The target was the zinc finger DksA/TraR C4-type domain-containing protein.

Target sequence: MTVAIHQTEAVADEPLELLRGMLAEQFALHTARLAELAVSEGLPDGGEDQHTLDVLATASRQAIRDAARALQRMAEGTYGLCENCHQSIPLGRLRAMPDARYCTRCRPHIGRRRWT

Starting nanobody (VHH), numbered sequentially along the chain: QVQLVESGGGVVQTGDSLMLSCTVSGHTSGINALGWFRQTPRKQREFVAAILVLVDDTIYGNSVKGRFTVSRDNAKNMVYLRMNSLKPEDTAVYFCAVMKNLALFSIDAKDWDYWGQGTQVTVSS

All structures and binding effects were computed rather than measured, and may be mistaken.

## Candidate 1: A103K

It would seem that A103K left predicted affinity for the target higher. In the binder's CDR3, Ala103 had only grazed target Ala24 and Ala28. Lys103 kept those light contacts and also brushed target Phe27. Its longer side chain may have covered more of this helix, though such faint contacts were thin evidence. This candidate became the working design.

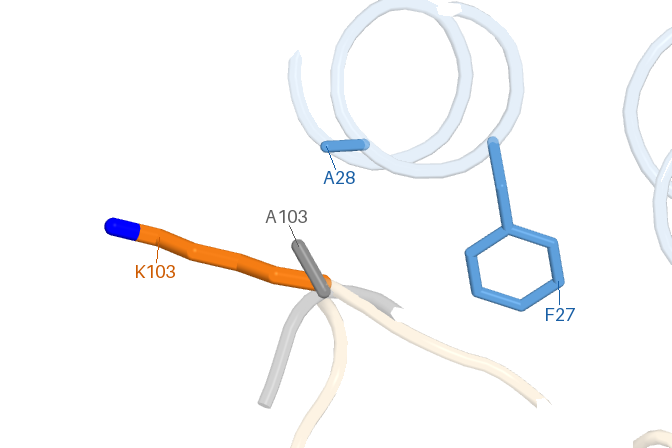
A103K beside target Phe27 and Ala28, with the old side chain gray, the new one orange and target residues blue. In every panel, a dashed line is a polar contact in that particular model; a bond that most other predictions lack is treated as absent in the text.

## Candidate 2: I59L/A109P

Annotation for the binder: I59L/A109P made it bind the target better in the prediction. In CDR2, Ile59 had rested against target Ala68, Arg69 and Gln72, and Leu59 kept only Ala68 and Arg69. CDR3 position 109 had no lasting target contact before or after. Leucine may have fitted the helix better, or proline may have stiffened the loop, but the effects could not be separated. Both swaps were carried forward.

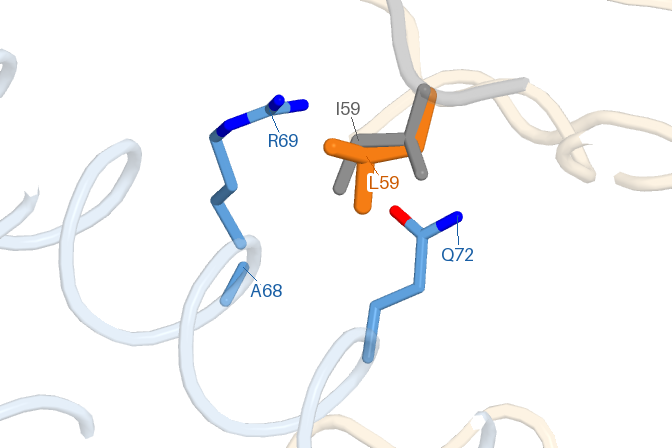
I59L with target Ala68, Arg69 and Gln72.

## Candidate 3: L54G/V55R/D57E

The binder was modified through L54G/V55R/D57E, and its computed affinity fell. In CDR2, Leu54 had leaned on target Thr31, while Val55 had nestled among target Arg61, Ile64 and Arg65, with a backbone hydrogen bond to Arg65. Binder Asp57 had formed a salt bridge with that same arginine.

The candidate docked differently. Gly54 had no stable contact, Arg55 met target Thr58 and lay near the like charge of target Arg65, and Glu57 lay against the target's own Val55. Charge repulsion and lost nonpolar contact plausibly contributed. The working design stayed unchanged.

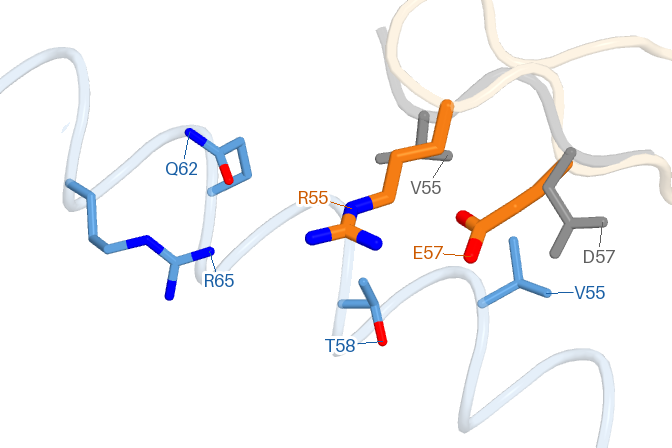
V55R/D57E with target Val55, Thr58, Gln62 and Arg65, the old binder laid onto the new pose.

## Candidate 4: T58P/L102D

When introduced into the working design, T58P/L102D impaired predicted binding. Binder position 58, in CDR2, had no persistent target contact either way. In CDR3, Asp102 lost the light touch of Leu102 on target Phe27 and Thr31, while binder Leu104 settled against Phe27. Proline may have strained CDR2, or aspartate may have been ill suited beside an aromatic ring. Neither swap was kept.

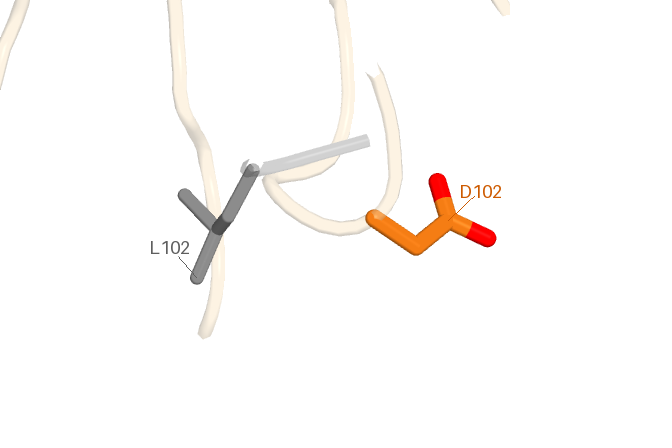
L102D, with the old binder laid onto the new pose and no target residue near enough to draw.

## Candidate 5: L54Y/D57E

It would seem that L54Y/D57E left modelled affinity far lower. Binder Leu54 had contacted target Thr31, and Asp57 had paired with target Arg65. The candidate could not be placed reliably, so its contacts were unknown. Tyrosine added bulk and glutamate carried the same charge farther out, so either may have spoiled a close fit. Both were dropped.

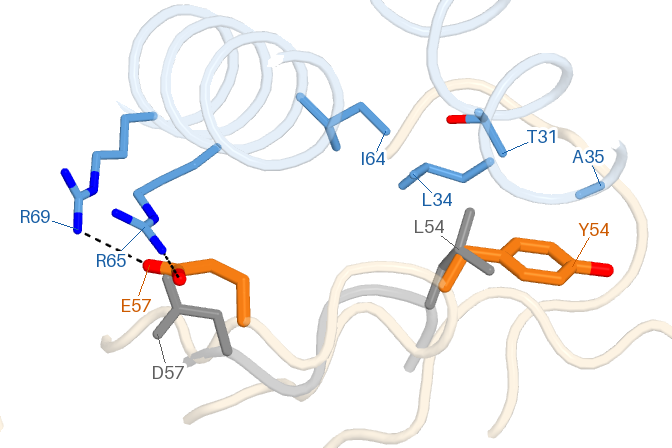
L54Y/D57E with target Thr31, Leu34, Ala35, Ile64, Arg65 and Arg69.

## Candidate 6: F105Y/I107V

Annotation for the binder: F105Y/I107V was predicted to make it bind worse. In CDR3, Tyr105 lay against target Phe27 and Ala68, as Phe105 had. Ile107 had spanned target Gln72, Ala75 and Glu76, whereas the shorter Val107 reached only Gln72. That lost reach offered one explanation, although a hydroxyl in the nonpolar site around binder position 105 could also have carried a cost. The working design was retained.

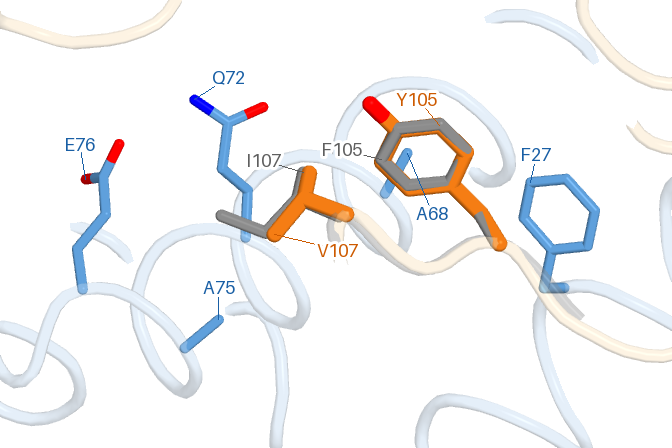
F105Y/I107V with target Phe27, Ala68, Gln72, Ala75 and Glu76.

## Candidate 7: L52F/V55Q/K103I

With L52F/V55Q/K103I as the modification, predicted affinity fell sharply. Binder Leu52 had sat against target Ala68, Val55 against target Arg61, Ile64 and Arg65, and Lys103 lightly against target Ala24, Phe27 and Ala28. No dependable arrangement emerged for the candidate. Crowding by phenylalanine or a polar glutamine in valine's snug site were possible causes, and the earlier lysine swap had also been undone. None of the three was adopted.

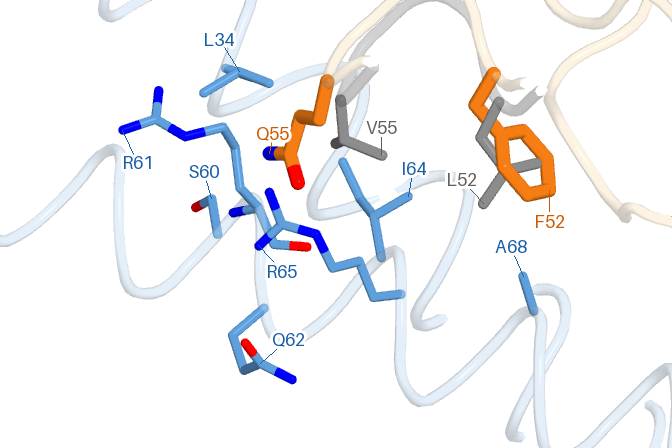
L52F/V55Q laid onto the earlier design's pose, with target Leu34, Ser60, Arg61, Gln62, Ile64, Arg65 and Ala68.

## Candidate 8: L102K

When introduced alone, L102K impaired computed binding. Binder Leu102 had skimmed target Phe27 and Thr31, but Lys102 found no steady partner. Binder Leu104 moved against Phe27, as it had in candidate 4. In this version of CDR3, a charged residue at 102 apparently gave up a small nonpolar contact that its neighbour did not make good. The working design kept Leu102.

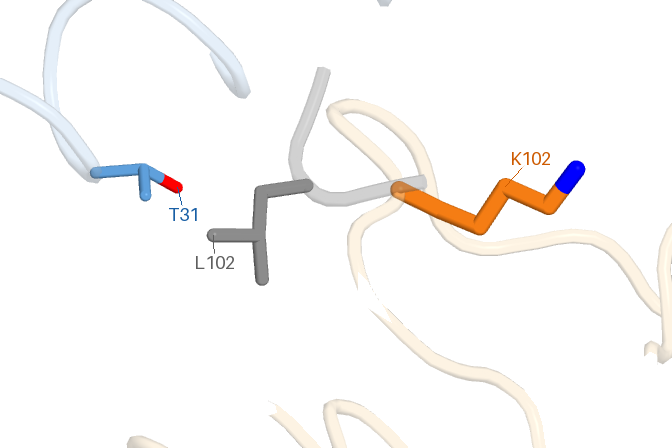
L102K with target Thr31.

## Candidate 9: N32L/L104R

It would seem that N32L/L104R left expected affinity lower. In CDR1, Asn32 had pressed against target Phe27, while Leu32 only brushed Phe27 and Thr31. In CDR3, Arg104 kept leucine's contact with target Ala24 and added target Arg20, bringing two positive charges together. That repulsion, the looser contact with Phe27, or both could have explained the loss. The swaps were set aside.

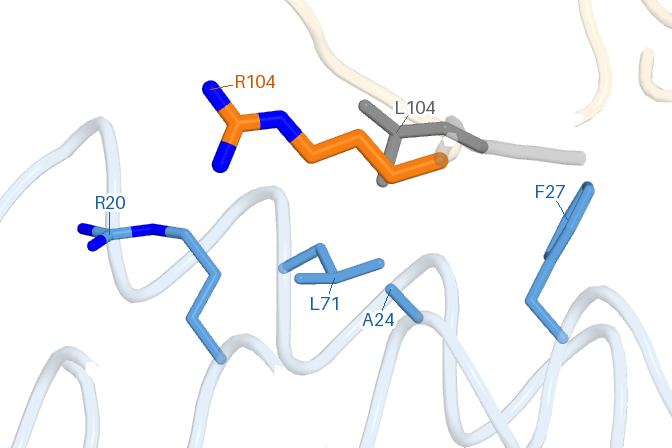
L104R with target Arg20, Ala24, Phe27 and Leu71.

## Candidate 10: L54P/I107P

Annotation for the binder: L54P/I107P made its modelled binding far worse. Binder Leu54 had met target Thr31, and Ile107 had covered target Gln72, Ala75 and Glu76. The new complex was too uncertain for contacts to be read. Proline restricts the backbone and removes an amide hydrogen, so it may have distorted either contact loop. Neither swap went forward.

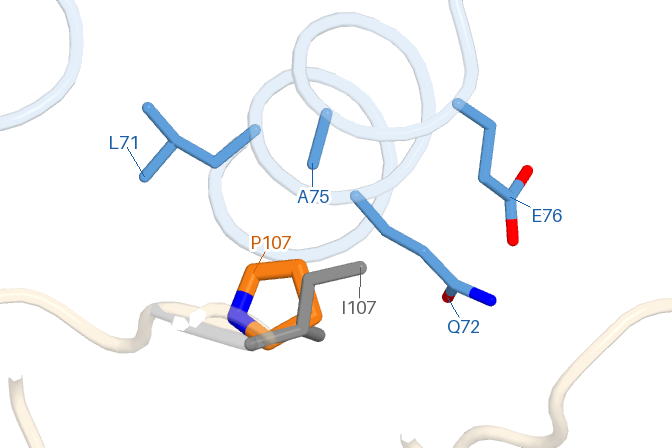
I107P with target Leu71, Gln72, Ala75 and Glu76.

## Candidate 11: F105N/I107D

The binder was altered through F105N/I107D, and its predicted affinity dropped steeply. Binder Phe105 had bridged target Phe27 and Ala68, with Ile107 lying along target Gln72, Ala75 and Glu76. The candidate had no trustworthy placement. Small polar side chains probably removed much of CDR3's nonpolar contact, and Asp107 might have repelled target Glu76. The working design stood.

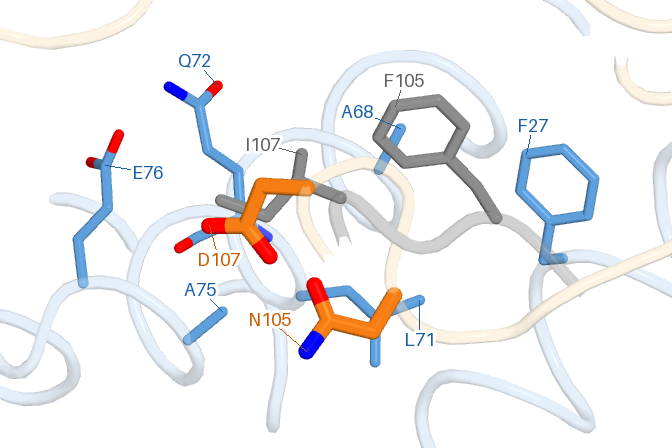
F105N/I107D laid onto the earlier design's pose, with target Phe27, Ala68, Leu71, Gln72, Ala75 and Glu76.

## Candidate 12: L54M/L59F

When introduced into CDR2, L54M/L59F improved predicted binding. Leu54 had contacted target Thr31, whereas Met54 reached target Leu34, a nonpolar partner suited to its flexible chain. Phe59 kept leucine's contacts with target Ala68 and Arg69, perhaps covering them more fully with its flat ring. Binder Leu52 also gained contact with target Phe27. Neither swap could be credited alone, and both entered the working design.

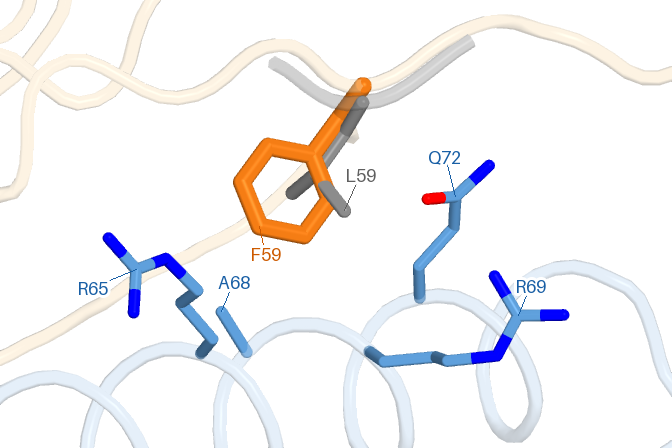
L59F with target Arg65, Ala68, Arg69 and Gln72.

## Candidate 13: F59W

It would seem that F59W left computed affinity far lower. Binder Phe59 had lain over target Ala68 and Arg69, but with Trp59 no convincing complex was found. Since isoleucine, leucine and phenylalanine had all been accommodated, the larger indole probably exceeded the room beside this helix. Phe59 stayed.

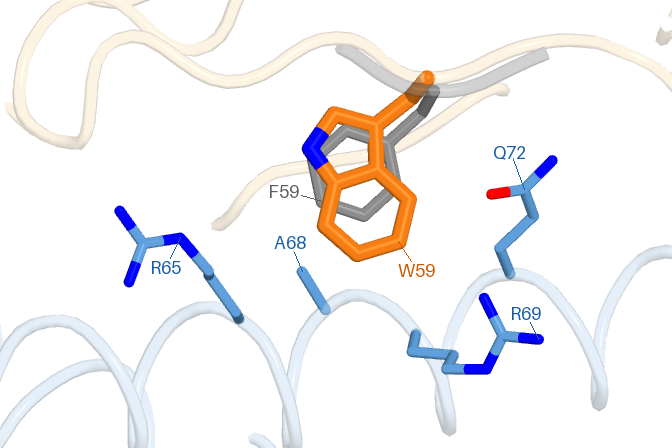
F59W with target Arg65, Ala68, Arg69 and Gln72.

## Candidate 14: L52I/D57P

Annotation for the binder: L52I/D57P was expected to make it bind far worse. In CDR2, Leu52 had touched target Phe27, and Asp57 had lain against target Arg65 in a salt bridge. The candidate's position on the target was unresolved. Proline could not supply that charge pair, and isoleucine's branch near the backbone may have changed the fit. Both swaps were discarded.

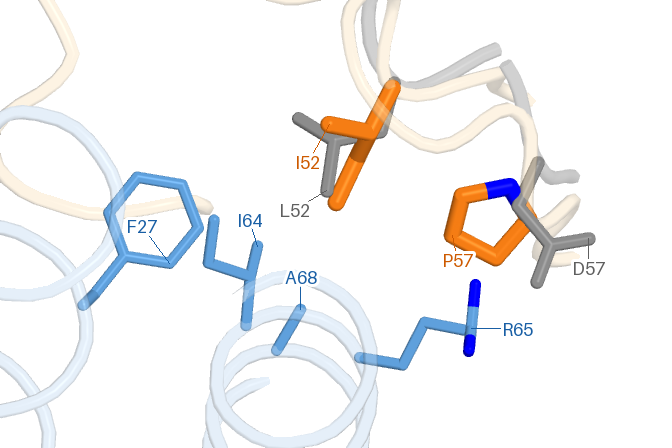
L52I/D57P with target Phe27, Ile64, Arg65 and Ala68.

## Candidate 15: M99D/L102K/L104T

CDR3 was modified through M99D/L102K/L104T, and predicted affinity rose. Binder position 99 had no consistent target contact before or after. Lys102 kept leucine's faint contacts with target Phe27 and Thr31 and added Ala28. Leu104 had grazed target Phe27, and Thr104 also grazed Ala24 and Leu71. Elsewhere, binder Asn32 gained contact with Phe27, while Lys103 lost its contact with Ala28.

These small shifts did not clearly explain the gain. L102K had been unfavorable alone, so either its effect depended on its surroundings or the other swaps outweighed it. All three were kept.

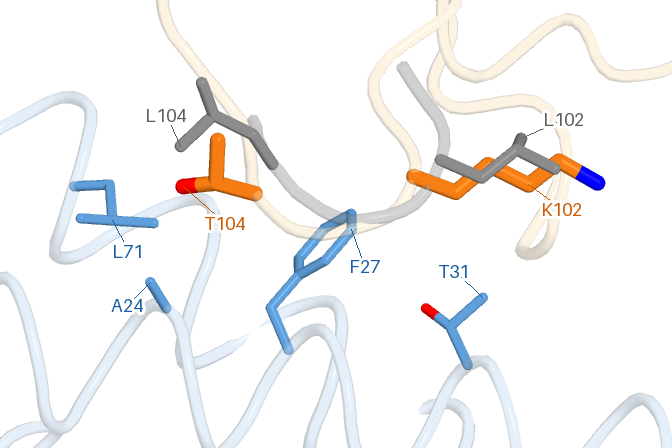
L102K/L104T with target Ala24, Phe27, Thr31 and Leu71.

## The resulting design

Candidate 15 was the best overall, with a confidently modelled interface and far better predicted binding than the start. It differed from the start by L54M/I59F/M99D/L102K/A103K/L104T/A109P.

Final sequence: QVQLVESGGGVVQTGDSLMLSCTVSGHTSGINALGWFRQTPRKQREFVAAILVMVDDTFYGNSVKGRFTVSRDNAKNMVYLRMNSLKPEDTAVYFCAVDKNKKTFSIDPKDWDYWGQGTQVTVSS

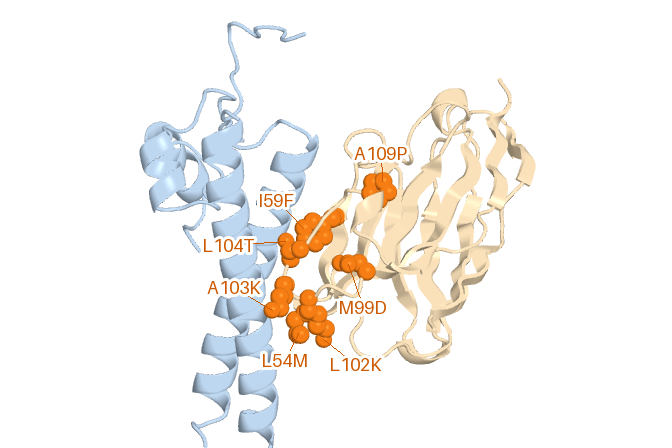
The whole final complex, with the target pale blue, the binder pale orange and side chains that differ from the start as orange spheres.

## What the predictions favored

The predictions favored mostly nonpolar CDR2 and CDR3 side chains fitted to the target's helices. Target Phe27 was surrounded by binder Asn32, Leu52 and the aromatic Phe105, which also reached target Ala68. Binder Ile107 supplied enough aliphatic length to span target Gln72, Ala75 and Glu76, and framework Tyr60 made a backbone hydrogen bond to Gln72.

In CDR2, the preferred set was a flexible Met54 against target Leu34, a compact Val55 among target Arg61, Ile64 and Arg65, and Phe59 over target Ala68 and Arg69. The short, acidic Asp57 added salt bridges to target Arg65 and Arg69. At the edge of the interface, CDR3 accepted more polar residues: Lys103 helped by itself, whereas Lys102 was favored only in a later design alongside Asp99 and Thr104.

The clearest thing to avoid was tryptophan at binder position 59. The predictions also went against candidates with arginine at binder 55 or 104, near target arginines, with proline at 54, 57, 58 or 107, or with smaller or more polar replacements for Phe105 and Ile107. Those warnings came from combined swaps, so each was less certain on its own.